Side-chain swaps in a minibinder against a putative HTH-type transcriptional regulator

The target is a putative helix-turn-helix (HTH) transcriptional regulator, possibly a single domain of it. Its binding site combines a β-strand open to backbone pairing with a neighboring helix.

Target sequence: MITAYILIVVKSGSEEKVAKRLSADQRVKDVNIVYGEYDIISKVTTENMEDLQKFIIKNIRSIKEVQRTSTMISLK

Starting minibinder, 92 residues: SNNGKSAVLIINLPDASLEELLALLEGGLKIVKSWIKNGVDNIEVIINIHEGKYADLMIELAAEVAEDESLNAEEKLKLLIKKVKKAIKEQQ

The two are predicted to dock like this:
Amino acid sequence: MITAYILIVVKSGSEEKVAKRLSADQRVKDVNIVYGEYDIISKVTTENMEDLQKFIIKNIRSIKEVQRTSTMISLK
Amino acid sequence: SNNGKSAVLIINLPDASLEELLALLEGGLKIVKSWIKNGVDNIEVIINIHEGKYADLMIELAAEVAEDESLNAEEKLKLLIKKVKKAIKEQQ
Repeated sequence: MITAYILIVVKSGSEEKVAKRLSADQRVKDVNIVYGEYDIISKVTTENMEDLQKFIIKNIRSIKEVQRTSTMISLK
Repeated sequence: SNNGKSAVLIINLPDASLEELLALLEGGLKIVKSWIKNGVDNIEVIINIHEGKYADLMIELAAEVAEDESLNAEEKLKLLIKKVKKAIKEQQ
């Protein structure tokens, strides 16, 4: 089980649309619209490394309004 | 009894060469070792991987070490450093 926080920059004005789309996925445990360099912080939990990478590529980066991401992984 | 102190280290990995990323990870390890020496016993290390040339590789390596529940934070960071060193050698 891996927990990551994905920091996401989106097109201006699409924050709520993207956050709502992310919230619909069971792997997404929390989504917050934030102020700063990033627009959205998404907490994601997957079973393993392969599932995390597939989720980022296929389910986050595939969203057309998403401009860039940063991935925070805890070594606990 | 020693009710330990807790600390969280965030290591930011920008869009940079593998050698530069390695240096950042090694700097983080020095901090973690210093914390352990000074009695910090609940340590979390967070690898913040910015989008870039090696982002997917760093995500893979960091997630791989993160899922090993037999290792503590210092051991996981040491292993991540070893894996990045191996990637540098394979690049050459």

The binder's second strand pairs with target T71, I73 and L75, while its second helix lies against target I2, M49 and I73. Each candidate is made from, and compared with, the best design so far, called the template. All structures and binding effects here come from computation rather than measurement. Residues belong to the binder unless marked as the target's.

1. We try I10L+L80P; predicted binding drops. On the first strand, I10 rests against target M72, which leucine only grazes. On the third helix, P80 loses a faint contact with target L75. Proline may disrupt that helix, but the two swaps are not tested separately.

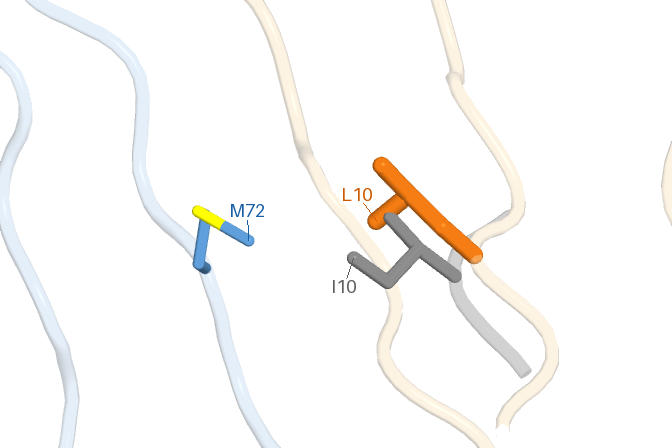
I10L beside target M72, with the old side chain gray, the new one orange and target residues blue. Throughout, dashed lines are the polar contacts of just the one model drawn; only those that persist from model to model count as bonds in the text.

2. For E60R, the computed verdict is inconsequential. On the second helix, arginine keeps glutamate's contact with target M49 and also reaches target Q53, while E64 settles against target M49. The added contacts bring no evident gain, so the template stays.

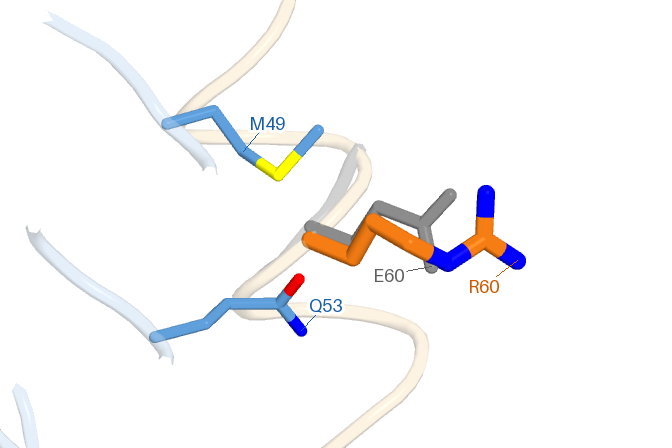
E60R with target M49 and Q53.

3. With I47L+A66G, predicted affinity falls far below the template's. L47 retains the backbone bond to target I73 and the packing against target L75, while G66 loses light contacts with that same strand. Leucine's different branching or glycine's loosening of the second helix could be responsible.

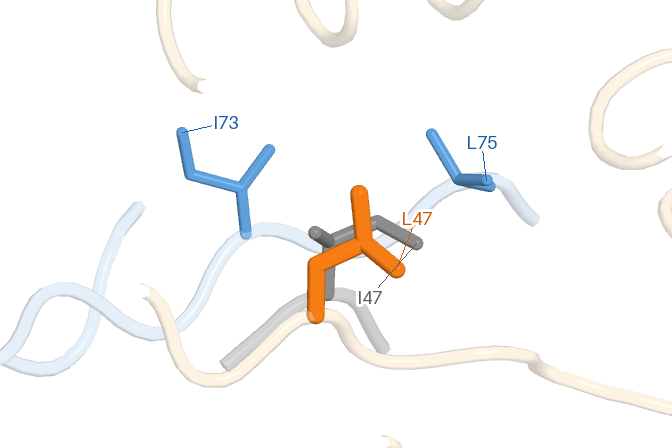
I47L with target I73 and L75.

4. We try I59S; modelled binding weakens. I59 reaches from the second helix to target I56 and T71, whereas serine only brushes target M49 and I73. The binder's hydrogen bonds to target S70 also vanish. A small polar side chain probably leaves this largely nonpolar space underfilled.

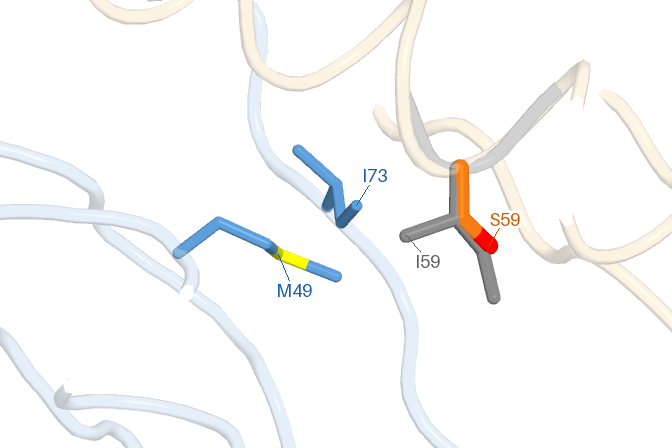
I59S with target M49 and I73, the old binder laid onto the new pose.

5. For I59M, the predicted verdict is detrimental. Methionine keeps target T71 but trades target I56 for I73, and D56 loses its salt bridge to target R61. Hydrophobicity alone seems insufficient here, and isoleucine's branched shape may matter too.

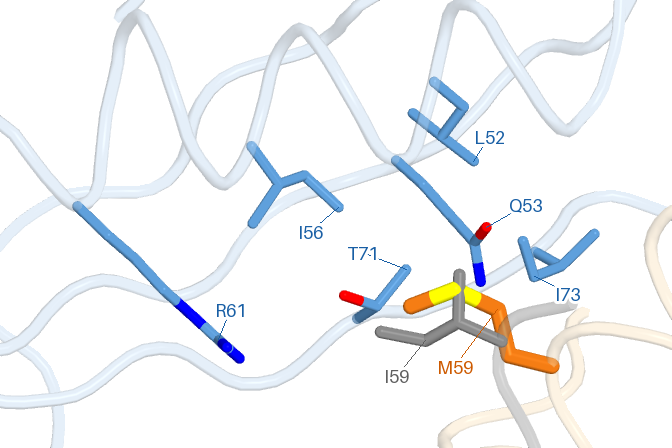
I59M among target I56, R61, T71 and I73.

6. With A62F, computed affinity drops steeply relative to the template. Alanine on the second helix sits against target I73, but phenylalanine finds no lasting target contact. The ring is probably too bulky for the place where helix meets strand.

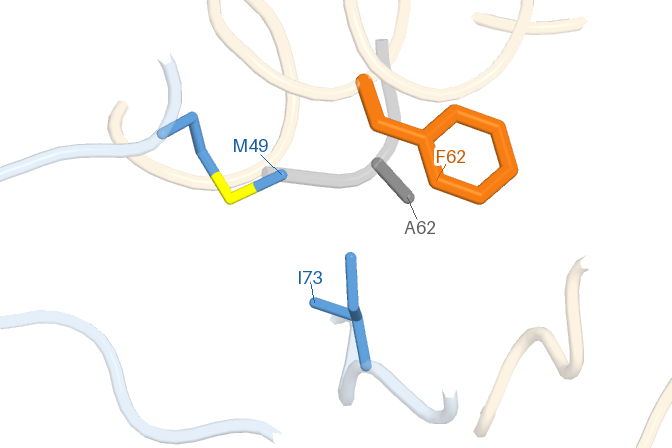
A62F with target M49 and I73.

7. We try E51W+K76D; predicted binding declines. In the loop, E51 touches target R68 and bonds to target T69, while tryptophan spreads across target Q67 through T69. On the third helix, D76 keeps target L75 but loses lysine's packing and hydrogen bond with target K76. That loss may outweigh the broader loop contact, though either swap could be at fault.

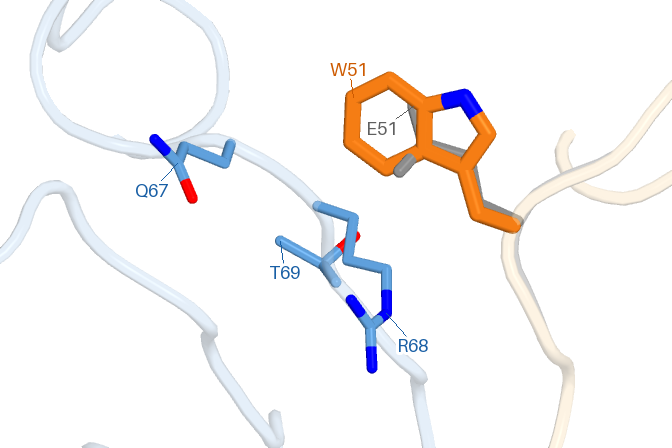
E51W with target Q67, R68 and T69.

8. For V45A+E60R, the computed verdict is beneficial. On the second strand, alanine keeps the backbone bond to target L75 but gives up valine's packing against it. R60 again spans target M49 and Q53. Since E60R alone changes little, V45A likely supplies the gain, perhaps by easing crowding. Both swaps enter the template.

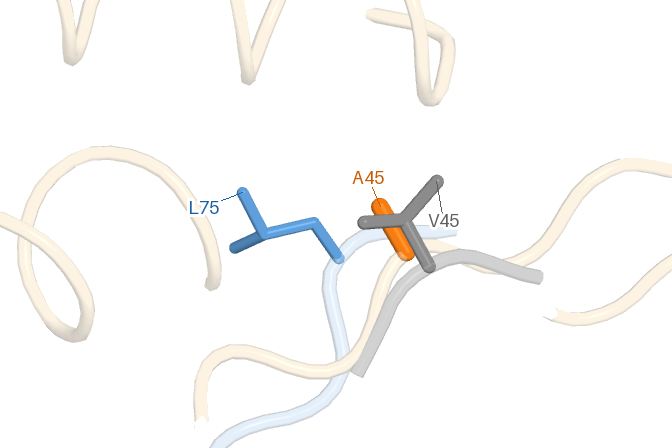
V45A beside target L75.

9. With I46Y+H50V, predicted affinity roughly matches the template's. Tyrosine extends the strand's contact from target M72 to target Y5 and S74, while loop position 50 stays marginal. E44 loses its hydrogen bond to target S74, so gains and losses may cancel. Neither swap is kept.

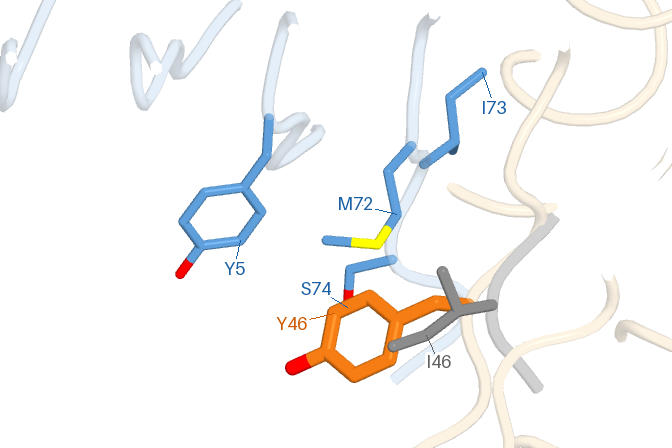
I46Y with target Y5, M72 and S74.

10. We try A45V+I47L; modelled binding falls sharply. Valine regains its packing against target L75, and leucine keeps isoleucine's partners, so the contacts do not explain the loss. This pair undoes a likely gain, and both candidates with I47L fare badly, which casts suspicion on leucine without isolating it.

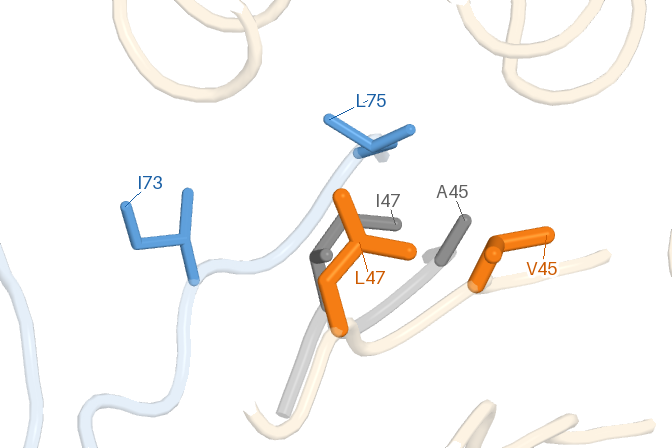
A45V+I47L with target I73 and L75.

11. For I59L+K76W, the predicted verdict is strongly detrimental. In the template, I59 meets target I56 and T71, and the binder's K76 meets target L75 and K76. The candidate cannot be placed reliably on the target, leaving its contacts, and each swap's share of the damage, unknown.

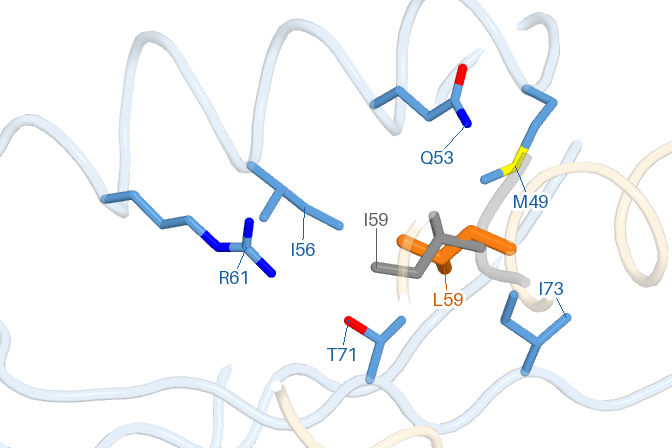
I59L with target I56, T71 and I73 among the residues drawn.

12. With I47R+E67L, computed affinity is far below the template's, and again no trustworthy bound arrangement emerges. Arginine would put a charge where I47 meets the nonpolar target L75. On the second helix, leucine's side chain cannot replace E67's hydrogen bond to the backbone of target M49. Either could be costly.

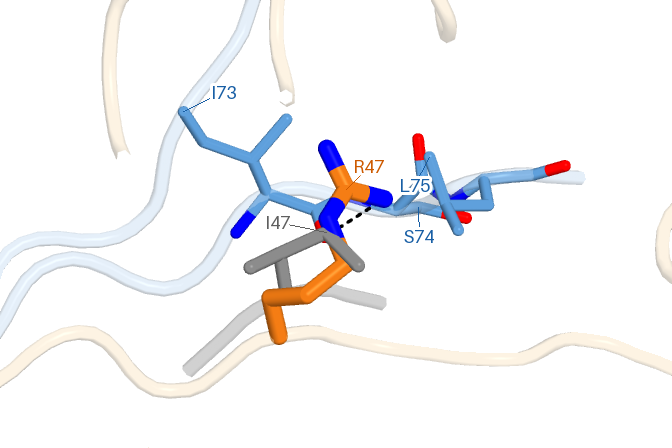
I47R with target I73, S74 and L75.

13. We try E64A+E67R; predicted binding drops. Alanine keeps little of E64's contact with target M49. Arginine still touches target I2 but loses target N48 and the bond to target M49's backbone. Glutamate can accept a hydrogen bond from a backbone amide and arginine's side chain cannot, which may explain part of the decline.

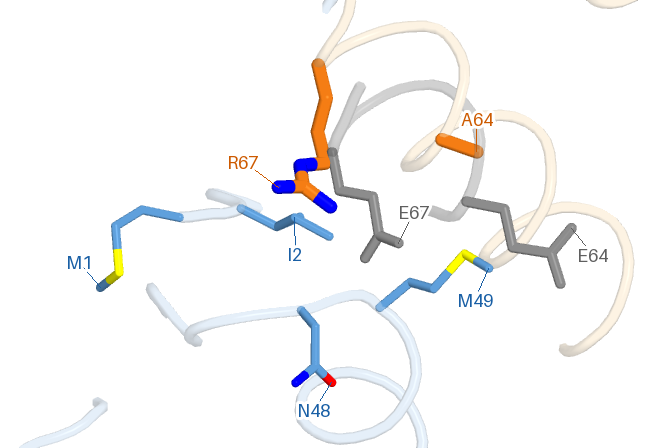
E64A+E67R with target M1, I2, N48 and M49.

14. For V65A, the computed verdict is beneficial. Valine on the second helix leans on target L75, while alanine has no persistent target contact. L77 on the third helix now meets that target leucine, suggesting that the smaller residue lets the helices settle around it. V65A joins the template.

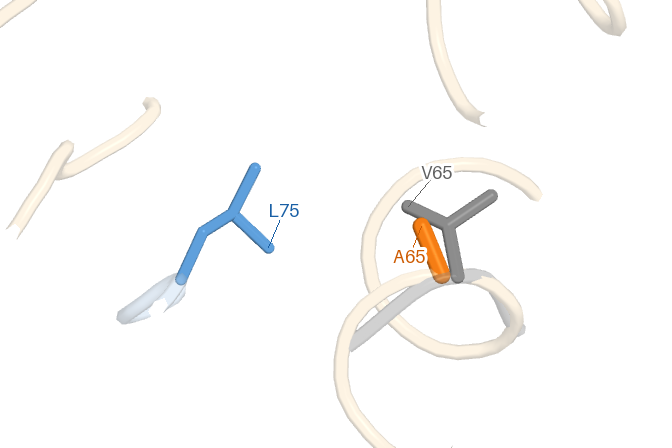
V65A beside target L75.

15. With N48H+E69D, predicted affinity rises above the template's. On the second strand, histidine preserves asparagine's hydrogen bond to target S70 and contact with target M72, and adds target L7. In the loop, the shorter D69 still bonds to target M1's backbone. The ring's wider reach may help despite some contacts lost elsewhere, but the credit belongs to the pair. Both are carried forward.

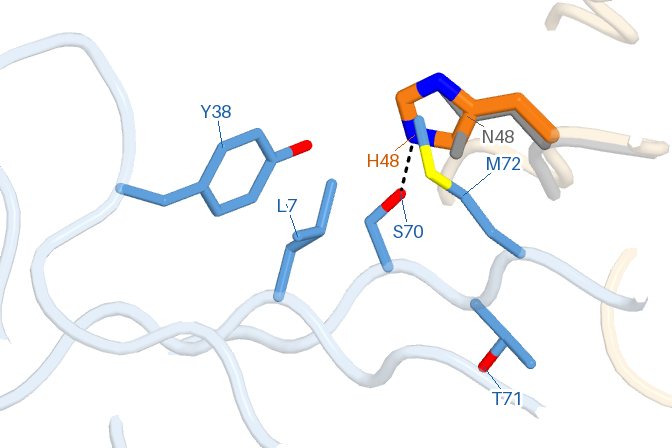
N48H with target L7, S70 and M72.

16. We try I49N+E64Q; modelled binding drops steeply. N49 keeps the strand pairing with target T71 and adds hydrogen bonds to target S70 and T71, while Q64 still touches target M49. These contacts do not account for the loss. Isoleucine may be needed for nonpolar packing within the binder.

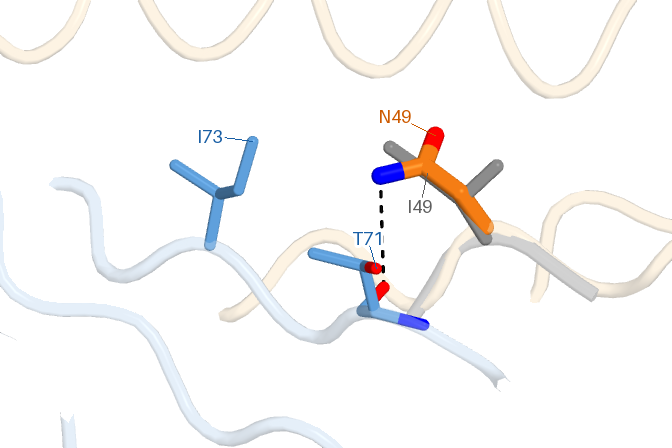
I49N with target T71 and I73.

17. For E64H, the predicted verdict is inconsequential. Histidine lies against target M49 as glutamate does, so this helix position apparently needs no negative charge. That points indirectly to I49N as the previous candidate's problem. The template keeps E64.

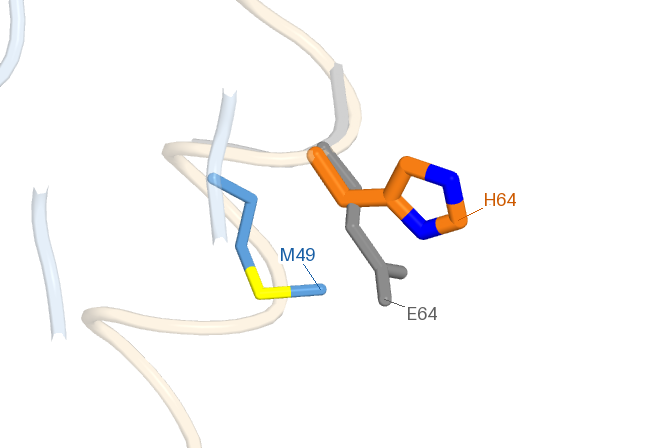
E64H beside target M49.

18. With I46F+A66D, computed affinity decreases relative to the template. Phenylalanine keeps target M72 and adds target Y5 and S74, as tyrosine does. Position 66 shifts from target I2 to target I73 and L75. A carboxylate against those nonpolar residues is the likelier liability, though it is not tested alone.

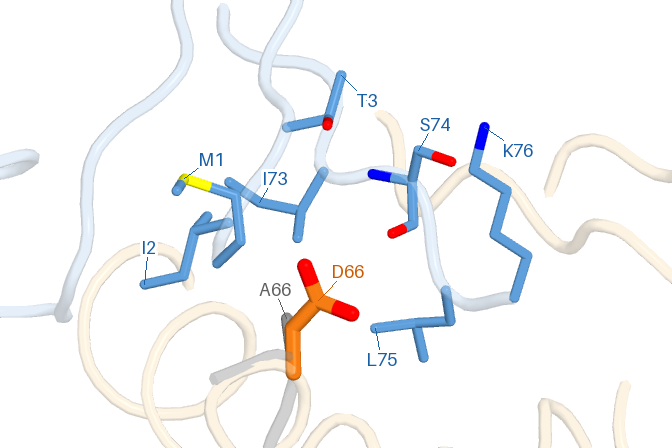
A66D among target I2, I73 and L75.

19. We try I46A+D69S; predicted binding weakens. Alanine still touches target M72, but serine loses the loop's bond to target M1, and E44 loses its bond to target S74. Thinner packing and the missing hydrogen bonds may both contribute.

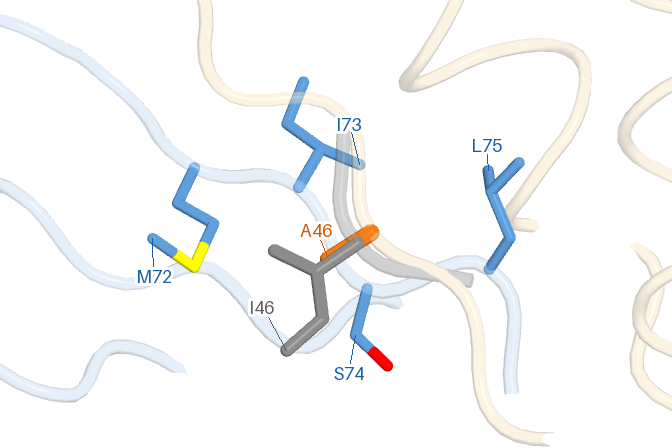
I46A with target M72, I73, S74 and L75.

The best design is candidate 15, which carries V45A+N48H+E60R+V65A+E69D relative to the start. It is predicted to bind far better than the starting design, and its interface is modelled with confidence.

Final sequence: SNNGKSAVLIINLPDASLEELLALLEGGLKIVKSWIKNGVDNIEAIIHIHEGKYADLMIRLAAEAAEDDSLNAEEKLKLLIKKVKKAIKEQQ

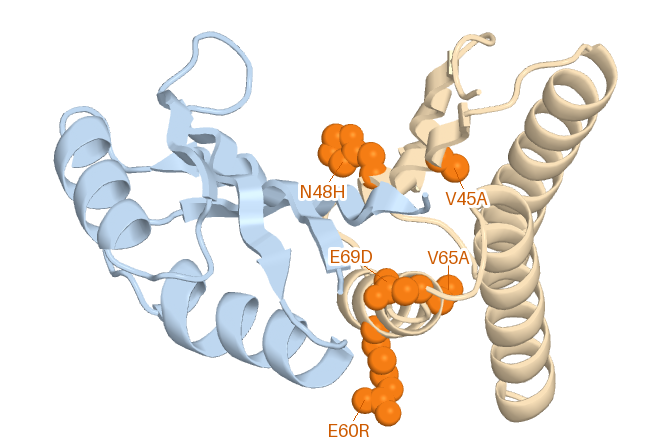
The final complex, with the target pale blue, the binder pale orange and the side chains that differ from the start as orange spheres.

The predictions favor a binder whose positions 45, 47 and 49 pair backbone to backbone with target L75, I73 and T71. Along that strand they prefer alanine at 45 and isoleucine at 47 and 49, with a sizable hydrophobic residue at 46 over target M72. H48, which both packs and hydrogen bonds, is favored together with D69.

On the second helix, the predictions favor branched, nonpolar I59 against target T71 and small alanines at 62, 65 and probably 66, while positions 60 and 64 tolerate some variation beside target M49. Around the rim, the best design keeps D56 paired with target R61, E44 bonded to target S74, and E67, D69 and K76 bonded to the target's backbone. The predictions argue against bulk at 62 and against replacing I59. Less directly, through paired swaps, they also disfavor leucine at 47, polar or charged residues at 47, 49 and 66, and glycine or proline within the helices.